The surface covered by this nanobody spans a set of β-strands, the helix beside them and nearby loops on a putative bacterial acyl-CoA thioester hydrolase. None of these binders was made or assayed, so all structures and binding effects are predictions.

Target sequence: MNTLLIQKREEISETRVAKMVFPSTTNHYDTLFGGEALKWMDEVAYIAATRFARKQVVTISTEQVDFKRPIPSGILVELVARVVKVGRTSLKVEVDIFLEELYSDKREKAITGAFNFVAIDENKKPTPIFDDEA

Starting nanobody: ELQLVESGGGLVQAGGSLTVSCAASGFTFISIGMGWSRQAPGKERELVAYISPGGRTDYEDTVKGRFTISRDNAKNTLYLQMNSLKPEDTAMYYCARLVYSGGLYFYWGQGTQVTVSG

Backbone model:
């Protein structure tokens, strides 16, 4: 496989999404990272995987590392998704969530997660990420 | 021990509604992509609905707009709400757990029969 092609695909598929954290999206007694954070990470990872493969993908599984902290309202959340491993039919996407204050340069990583995808064809069968052409 | 137990199937009139459910155990449910497959007599098993760990859904074209997949991660339960049922929806419905191990595989339960008359 052409290393330059893989590097280019990784670059164009990197996905960044910024969100404002509002009271309705957090619970000061719960972490930021309940169902809402998993939903956001799943979506951003899916976008990165789709941009990389340009094929239908399914999320097989995920794992997360939560740095466990309360998240106040009025903070910026940035999700960054990057393809970190490429198999024949599979991709691993790593998603980082950063917390950033609105009025300072303070920024820190709050969550890292990994999402495992498989590319599928129209019959829902695994298909190679890169097509082999004659 | 991994177990997927479907329930809620039955006989329904065309145009009717039915919810099937799946109790899951033996794995970390919240971390795994789940789905519903069906198999009609003489047909191959087909995935009709999918839900990611984060709740992102996708549907086979013939059920889109009529079927809704959902998951309750606190109860380790998967659901399929089926509305506007048609005779063509008659099939055995299987809860499916996605597995990747050198390829994509599905683990399923014993299934629950949905029969649509009329």
């Amino acid at each position: 496989m052409n290393t330059l092609l893989i590097q280019k695909r990784e670059e164009i598929s990197e996905t960044r999404v910024a969100k404002m954290v509002f009271p309705s999206t957090t619970n000061h007694y719960d972490t930021l990272f309940g169902g809402e954070a998993l939903k956001w990470m799943d979506e951003v990872a899916y976008i990165a995987a789709t941009r990389f493969a340009r094929k239908q993908v399914v999320t097989i599984s995920t794992e997360q590392v939560d740095f466990k902290r309360p998240i106040p309202s009025g903070i910026l959340v940035e999700l960054v998704a990057r393809v970190v491993k490429v198999g024949r039919t599979s991709l691993k996407v790593e998603v980082d969530i950063f917390l950033e204050e609105l009025y300072s340069d303070k920024r820190e990583k709050a969550i890292t997660g990994a999402f495992n995808f498989v590319a599928i064809d129209e019959n829902k069968k695994p298909t190679p990420i890169f097509d082999d052409e004659a | 021990e991994l177990q997927l137990v479907e329930s809620g199937g039955g006989l329904v009139q065309a145009g009717g509604s039915l919810t099937v459910s799946c109790a899951a155990s033996g794995f970390t449910f919240i971390s795994i992509g789940m789905g519903w497959s069906r198999q009609a007599p003489g047909k191959e098993r087909e995935l009709v609905a999918y839900i990611s760990p984060g709740g992102r859904t996708d549907y086979e074209d013939t059920v889109k707009g009529r079927f809704t997949i959902s998951r309750d991660n606190a109860k380790n339960t998967l659901y399929l709400q089926m509305n506007s049922l048609k005779p063509e929806d008659t099939a055995m419905y299987y809860c499916a757990r996605l597995v990747y191990s050198g390829g994509l595989y599905f683990y399923w339960g014993q299934g629950t029969q949905v029969t649509v008359s009329g």

In the starting model, the binder's CDR1 loop formed backbone hydrogen bonds with target Ile60 and Thr62. CDR2 reached target Asp42 and Thr59, while CDR3 covered a hydrophobic patch of target Ile60, Val118 and Pro126. Every mutation below was in the binder, and each variant was built on and compared with the best design so far.

The first variant had leucine in place of Tyr100, which lay against target Ile60, Ser90 and Val118. It was predicted to impair binding severely. No reliable bound arrangement emerged, suggesting that leucine could not stand in for the broad aromatic ring.

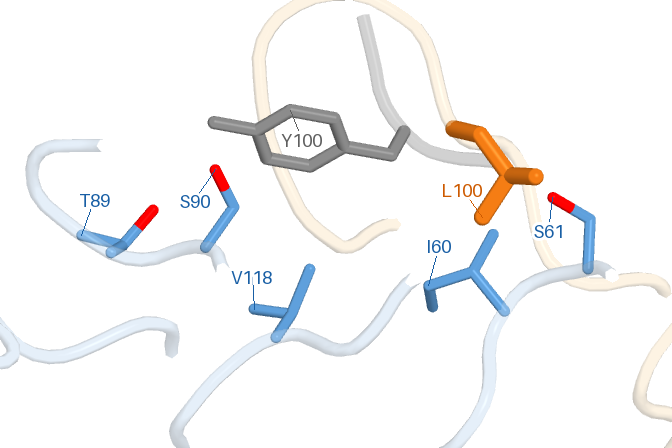
Leucine (orange) in place of Tyr100 (gray), overlaid on the earlier pose near target Ile60, Ser90 and Val118 (blue). In every panel, a dashed line is a polar contact in that particular model; the discussion ignores those that don't recur across predictions.

Next came asparagine in place of Ser31, whose backbone bonded to target Thr62. The predicted effect was neutral, and serine stayed. Asparagine kept the bond and added packing against Thr62, apparently to little benefit.

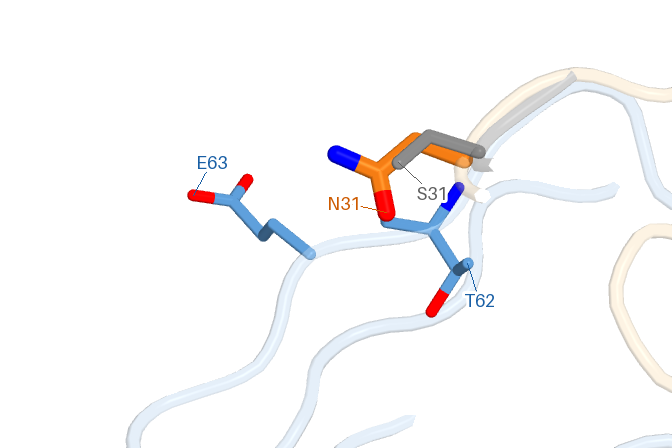
Asparagine in place of Ser31, near target Thr62 and Glu63.

Tyrosine was put in place of Ile32, which only grazed target Ile60 and Ser61. This was predicted to improve binding and was kept. The tyrosine settled against Ser61, probably filling space that isoleucine had left open.

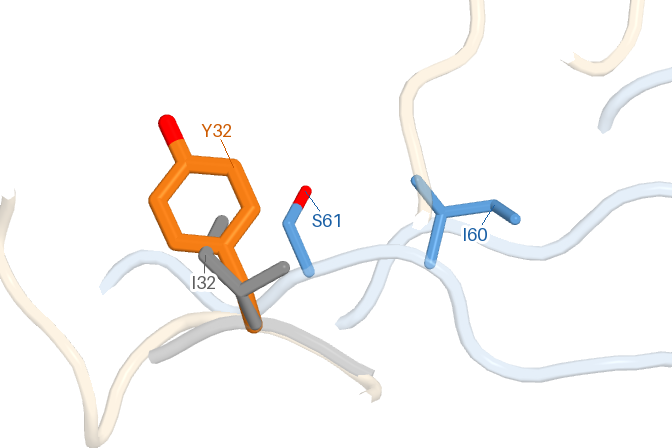
Tyrosine in place of Ile32, beside target Ile60 and Ser61.

One variant combined isoleucine in place of Tyr32, alanine in place of Gly33 and threonine in place of Val99. Tyr32 had rested on target Ser61, while Gly33 bonded to the backbone of target Ile60 and Val99 brushed that residue. The predicted effect was strongly negative, and the binder could not be placed confidently. Alanine may have crowded the paired backbones, but the mutations were not separated.

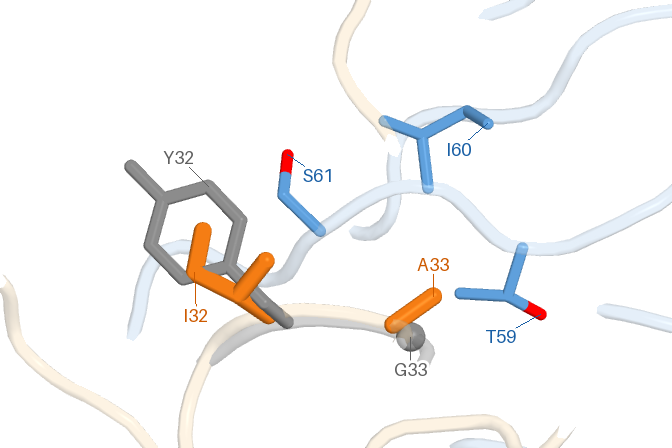
Alanine in place of Gly33 and isoleucine in place of Tyr32, near target Ile60 and Ser61.

Another carried alanine in place of Ser31, phenylalanine in place of Tyr32 and proline in place of Arg56. The first two positions contacted target Thr62 and Ser61. Arg56 formed a salt bridge with target Asp42, leaned on Tyr46 and hydrogen-bonded to Thr59. The combination was predicted to impair binding greatly and gave no dependable complex. Proline cannot supply arginine's charge or side-chain bonds, which is one plausible cause.

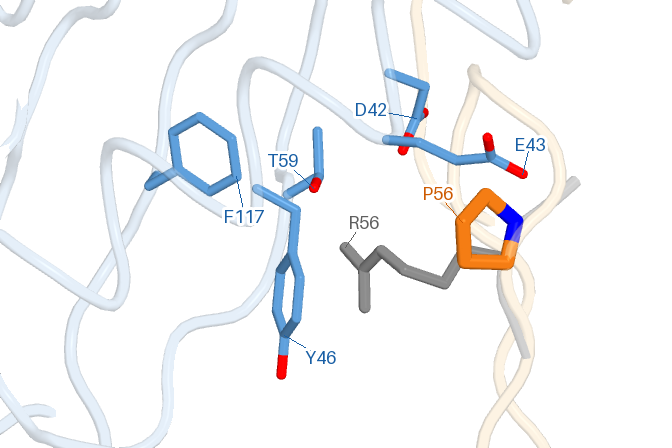
Proline in place of Arg56, overlaid on the earlier pose near target Asp42, Tyr46 and Thr59.

Serine in place of Ile30, asparagine in place of Ser31 and leucine in place of Asp58 were tried together. Ile30 had touched target Leu38, and the others hydrogen-bonded to target Thr62 and Gln56, respectively. The predicted effect was positive, and all three were carried forward. Ser30 only skimmed Leu38, which binder Pro53 now contacted, and Asn31 added packing against Thr62. Leu58 lay against target Gln56 and Lys124, perhaps suiting their nonpolar stems. Because Asn31 alone had been neutral, the gain probably needed at least one of the others.

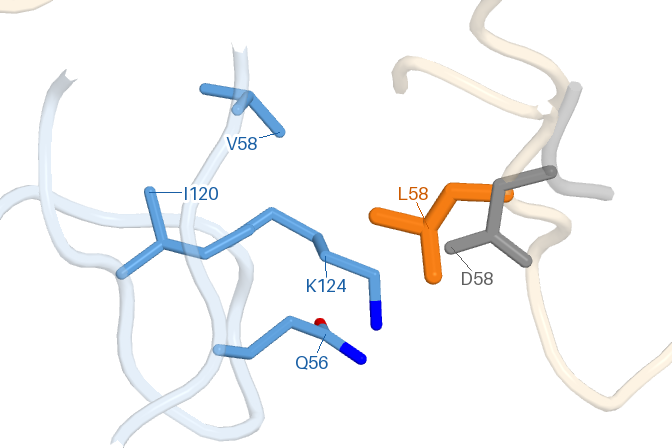
Leucine in place of Asp58, near target Gln56 and Lys124.

The next variant had tyrosine in place of Asn31, phenylalanine in place of Leu98 and proline in place of Tyr100. Asn31 had engaged target Thr62 and Leu98 target Ile60, while Tyr100 covered target Ile60 and Val118 and hydrogen-bonded to Thr89. The predicted effect was heavily negative, with no trustworthy pose. Losing the Tyr100 ring may have sufficed, though the other mutations could have contributed.

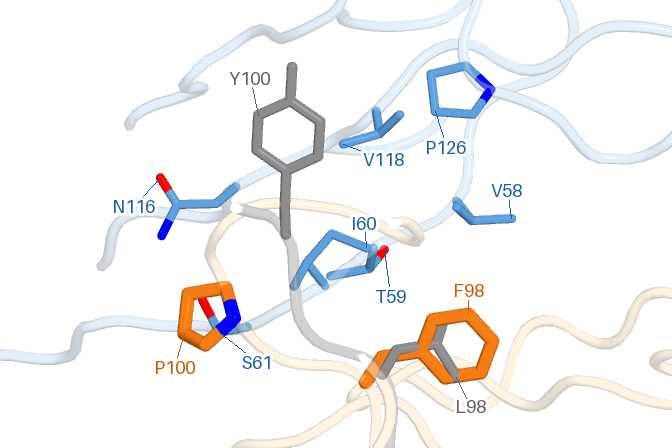
Proline in place of Tyr100 and phenylalanine in place of Leu98, overlaid on the earlier pose near target Ile60 and Val118.

Leucine in place of Tyr100 was then tried alone on this design, where the ring met target Ile60, Val118 and Thr89. It was again predicted to impair binding severely. The binder's placement was uncertain, so gains elsewhere had apparently not made the ring dispensable.

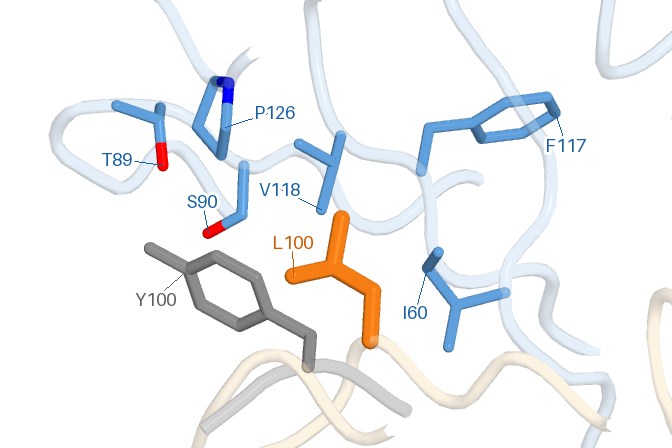
Leucine in place of Tyr100, overlaid on the earlier pose near target Ile60, Thr89 and Val118.

Isoleucine went in place of Leu104, which sat against target Pro126. The predicted effect was strongly negative, and no convincing complex formed. The two side chains are equal in size, so branching nearer the backbone may have disturbed the fit.

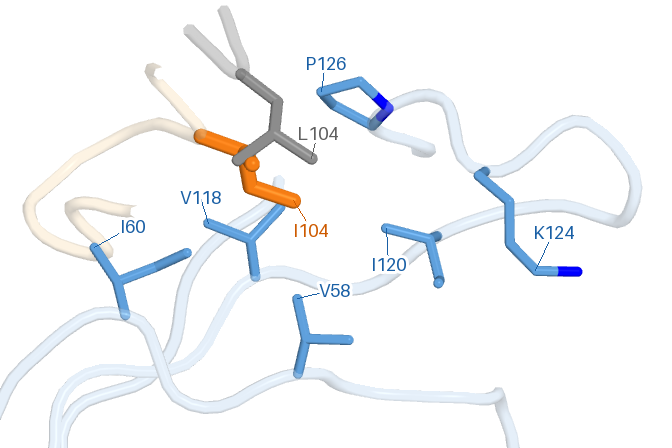
Isoleucine in place of Leu104, overlaid on the earlier pose near target Ile120 and Pro126.

Phenylalanine was put in place of both Tyr32, which touched target Ser61, and Leu58, which touched target Gln56 and Lys124. The pair was predicted to impair binding. Phe32 stayed on Ser61, while Phe58 kept Lys124 and traded Gln56 for target Val58 and Ile120. Binder Asn31 exchanged packing for another hydrogen bond to target Thr62, and binder Pro53 left target Leu38. The larger residue at 58 may have nudged the binder, though the lost hydroxyl at 32 could also matter.

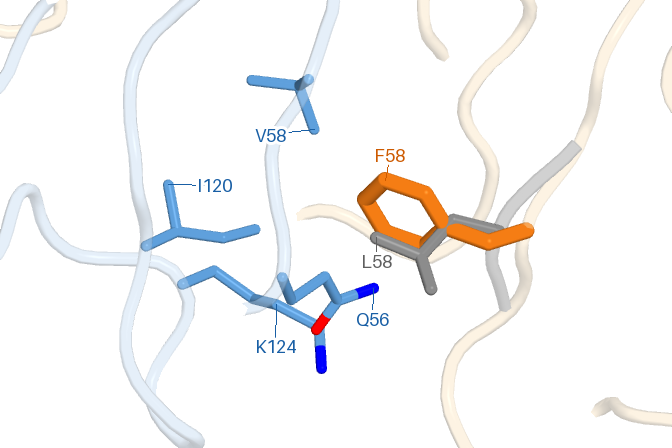
Phenylalanine in place of Leu58, near target Val58, Ile120 and Lys124.

Tyrosine in place of Phe106 altered a residue with no lasting target contact. It was predicted to improve binding and was retained. Tyrosine made no steady contact either, so the contacts did not explain the gain.

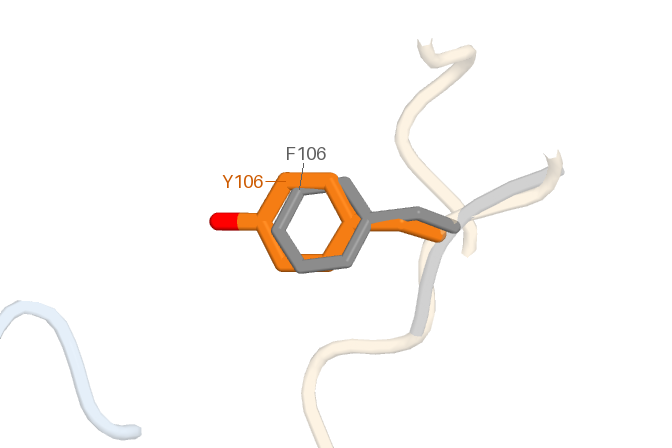
Tyrosine in place of Phe106, with no target residue close enough to draw.

On this background, leucine was put in place of Tyr100, which covered target Ile60, Ser90 and Val118 and bonded to Thr89. The predicted effect was sharply negative. Leucine reached only Val118, and the binder shifted, losing Asn31's packing on target Thr62, Pro53's on target Leu38 and Gly54's bond to target Asp42. The tyrosine thus seemed to help position all three loops.

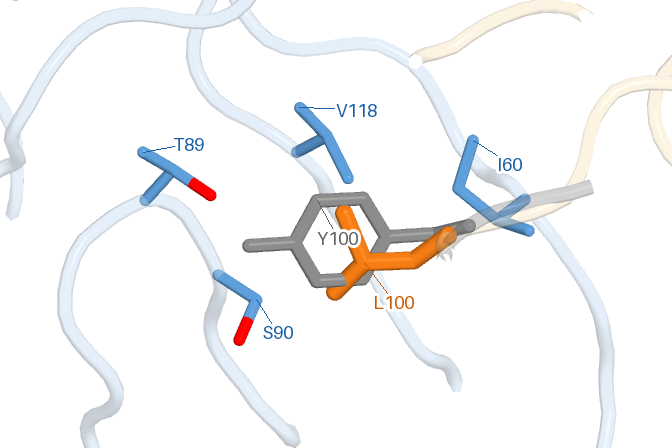
Leucine in place of Tyr100, near target Ile60, Thr89, Ser90 and Val118.

Tryptophan in place of Leu58, which lay against target Gln56 and Lys124, was paired with leucine in place of Tyr100, which covered the patch around target Val118. This was predicted to impair binding greatly and left the pose unresolved. Extra bulk at 58 evidently did not compensate for the missing tyrosine.

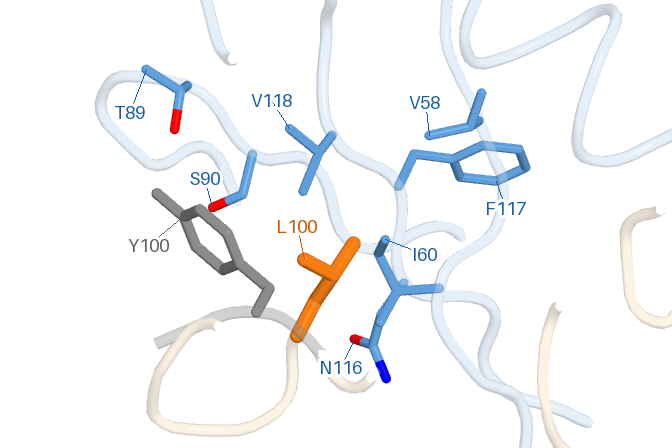
Leucine in place of Tyr100, overlaid on the earlier pose near target Ile60 and Val118.

Aspartate in place of Ser101 came with serine in place of Tyr105, and neither original residue touched the target consistently. The predicted effect was positive, and both joined the best design so far. The new residues also lacked stable contacts, so an indirect effect on CDR3 shape is only a guess.

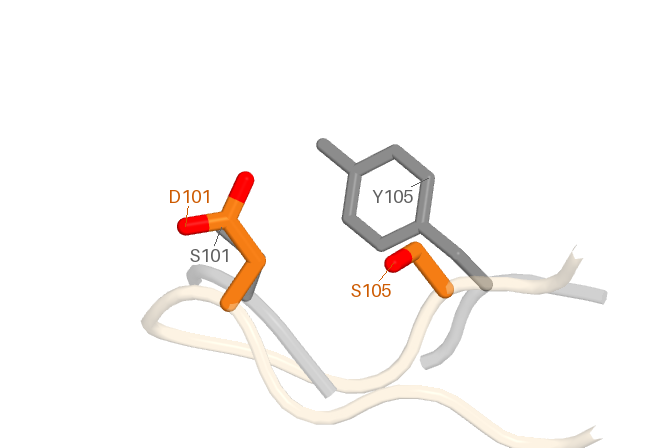
Aspartate in place of Ser101 and serine in place of Tyr105, with no target residue close enough to draw.

Tryptophan went in place of Gly54, whose backbone bonded to target Asp42. It was predicted to impair binding severely. The ring spread over target Leu38, Lys39, Asp42, Thr62 and Phe115, and binder Leu98 reached target Val58. However, the backbone bond disappeared, as did binder Asn31's packing on Thr62. The added contact probably came at the expense of a close backbone fit.

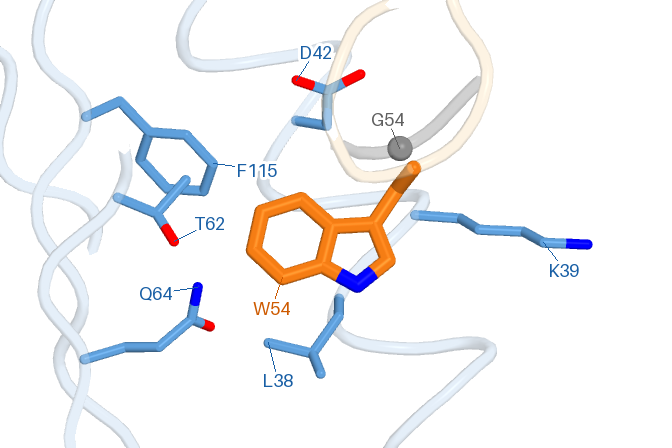
Tryptophan in place of Gly54, near target Leu38, Lys39 and Asp42.

Aspartate was put in place of Leu98, which rested on target Ile60. The predicted effect was strongly negative, with no credible bound structure. Burying a charge against a hydrophobic side chain was likely costly.

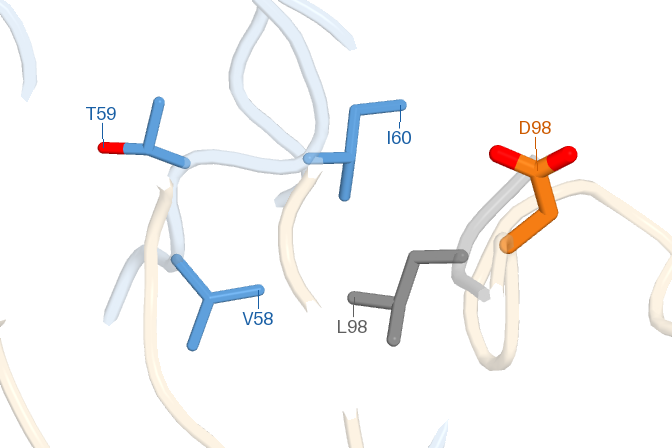
Aspartate in place of Leu98, near target Val58, Thr59 and Ile60.

Threonine went in place of Asn31, which both bonded to and nestled against target Thr62. This was predicted to impair binding. The backbone bond survived without the packing. Serine had also lacked that packing at no evident cost, so threonine's branched shape may have mattered.

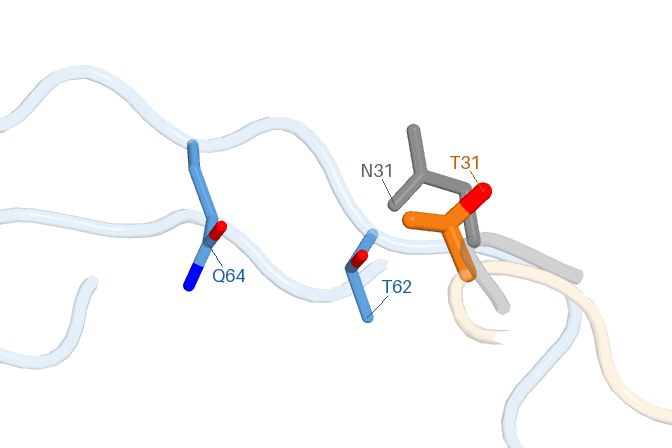
Threonine in place of Asn31, near target Thr62 and Gln64.

Phenylalanine was tried in place of Leu104, the partner of target Pro126. The predicted effect was negative. The ring kept Pro126 and added target Ile60, Val118, Ile120 and Lys125, while binder Pro53 and Tyr100 gained target Ser61 and Pro126, respectively. Yet binder Tyr50 lost target Val58 and binder Leu58 lost target Gln56, suggesting that the bulk unsettled CDR2.

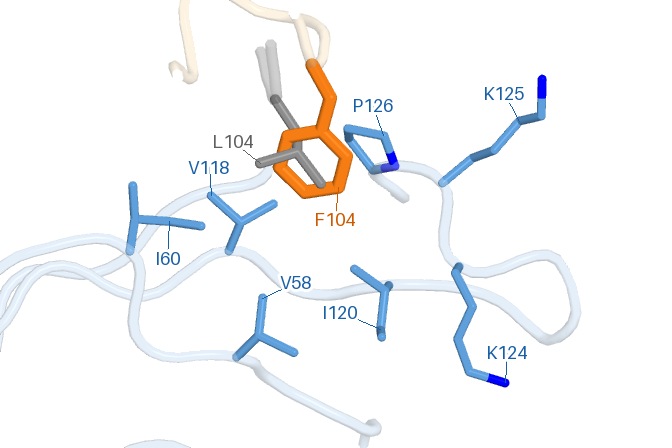
Phenylalanine in place of Leu104, near target Val118, Ile120 and Pro126.

The best design overall carried Ser30, Asn31, Tyr32, Leu58, Asp101, Ser105 and Tyr106. Its interface was modelled confidently, and it was predicted to bind far better than the starting nanobody.

Final nanobody: ELQLVESGGGLVQAGGSLTVSCAASGFTFSNYGMGWSRQAPGKERELVAYISPGGRTLYEDTVKGRFTISRDNAKNTLYLQMNSLKPEDTAMYYCARLVYDGGLSYYWGQGTQVTVSG

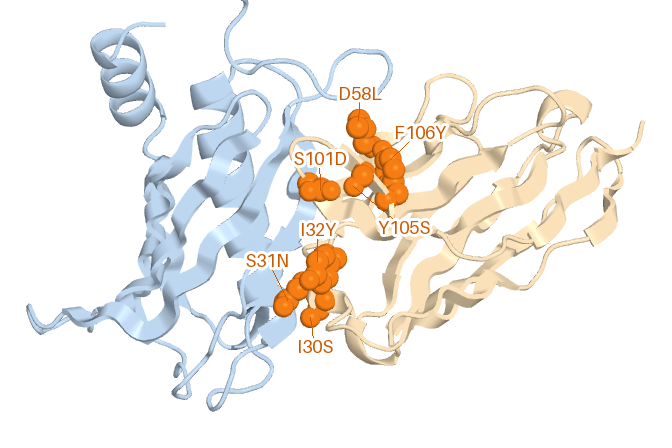
The final complex, with the target pale blue, the binder pale orange and the mutated side chains as orange spheres.

Against this target, the predictions favored backbone pairing from binder positions 31 and 33 to target Thr62 and Ile60, with asparagine or serine at 31, tyrosine at 32 and glycine retained at 33. In CDR2, the favored design kept Ser52 and Gly54 bonded to target Asp42, Tyr50 and Arg56 bonded to target Thr59, Pro53 against target Leu38, and leucine at 58. The hydrophobic patch was best served by binder Tyr100 together with leucines at 98 and 104. The predictions argued against removing the ring at 100, placing a negative charge at 98, adding bulk at 54 or 104, or using β-branched side chains at 31 or 104. Touching more of the target did not help when it cost established contacts.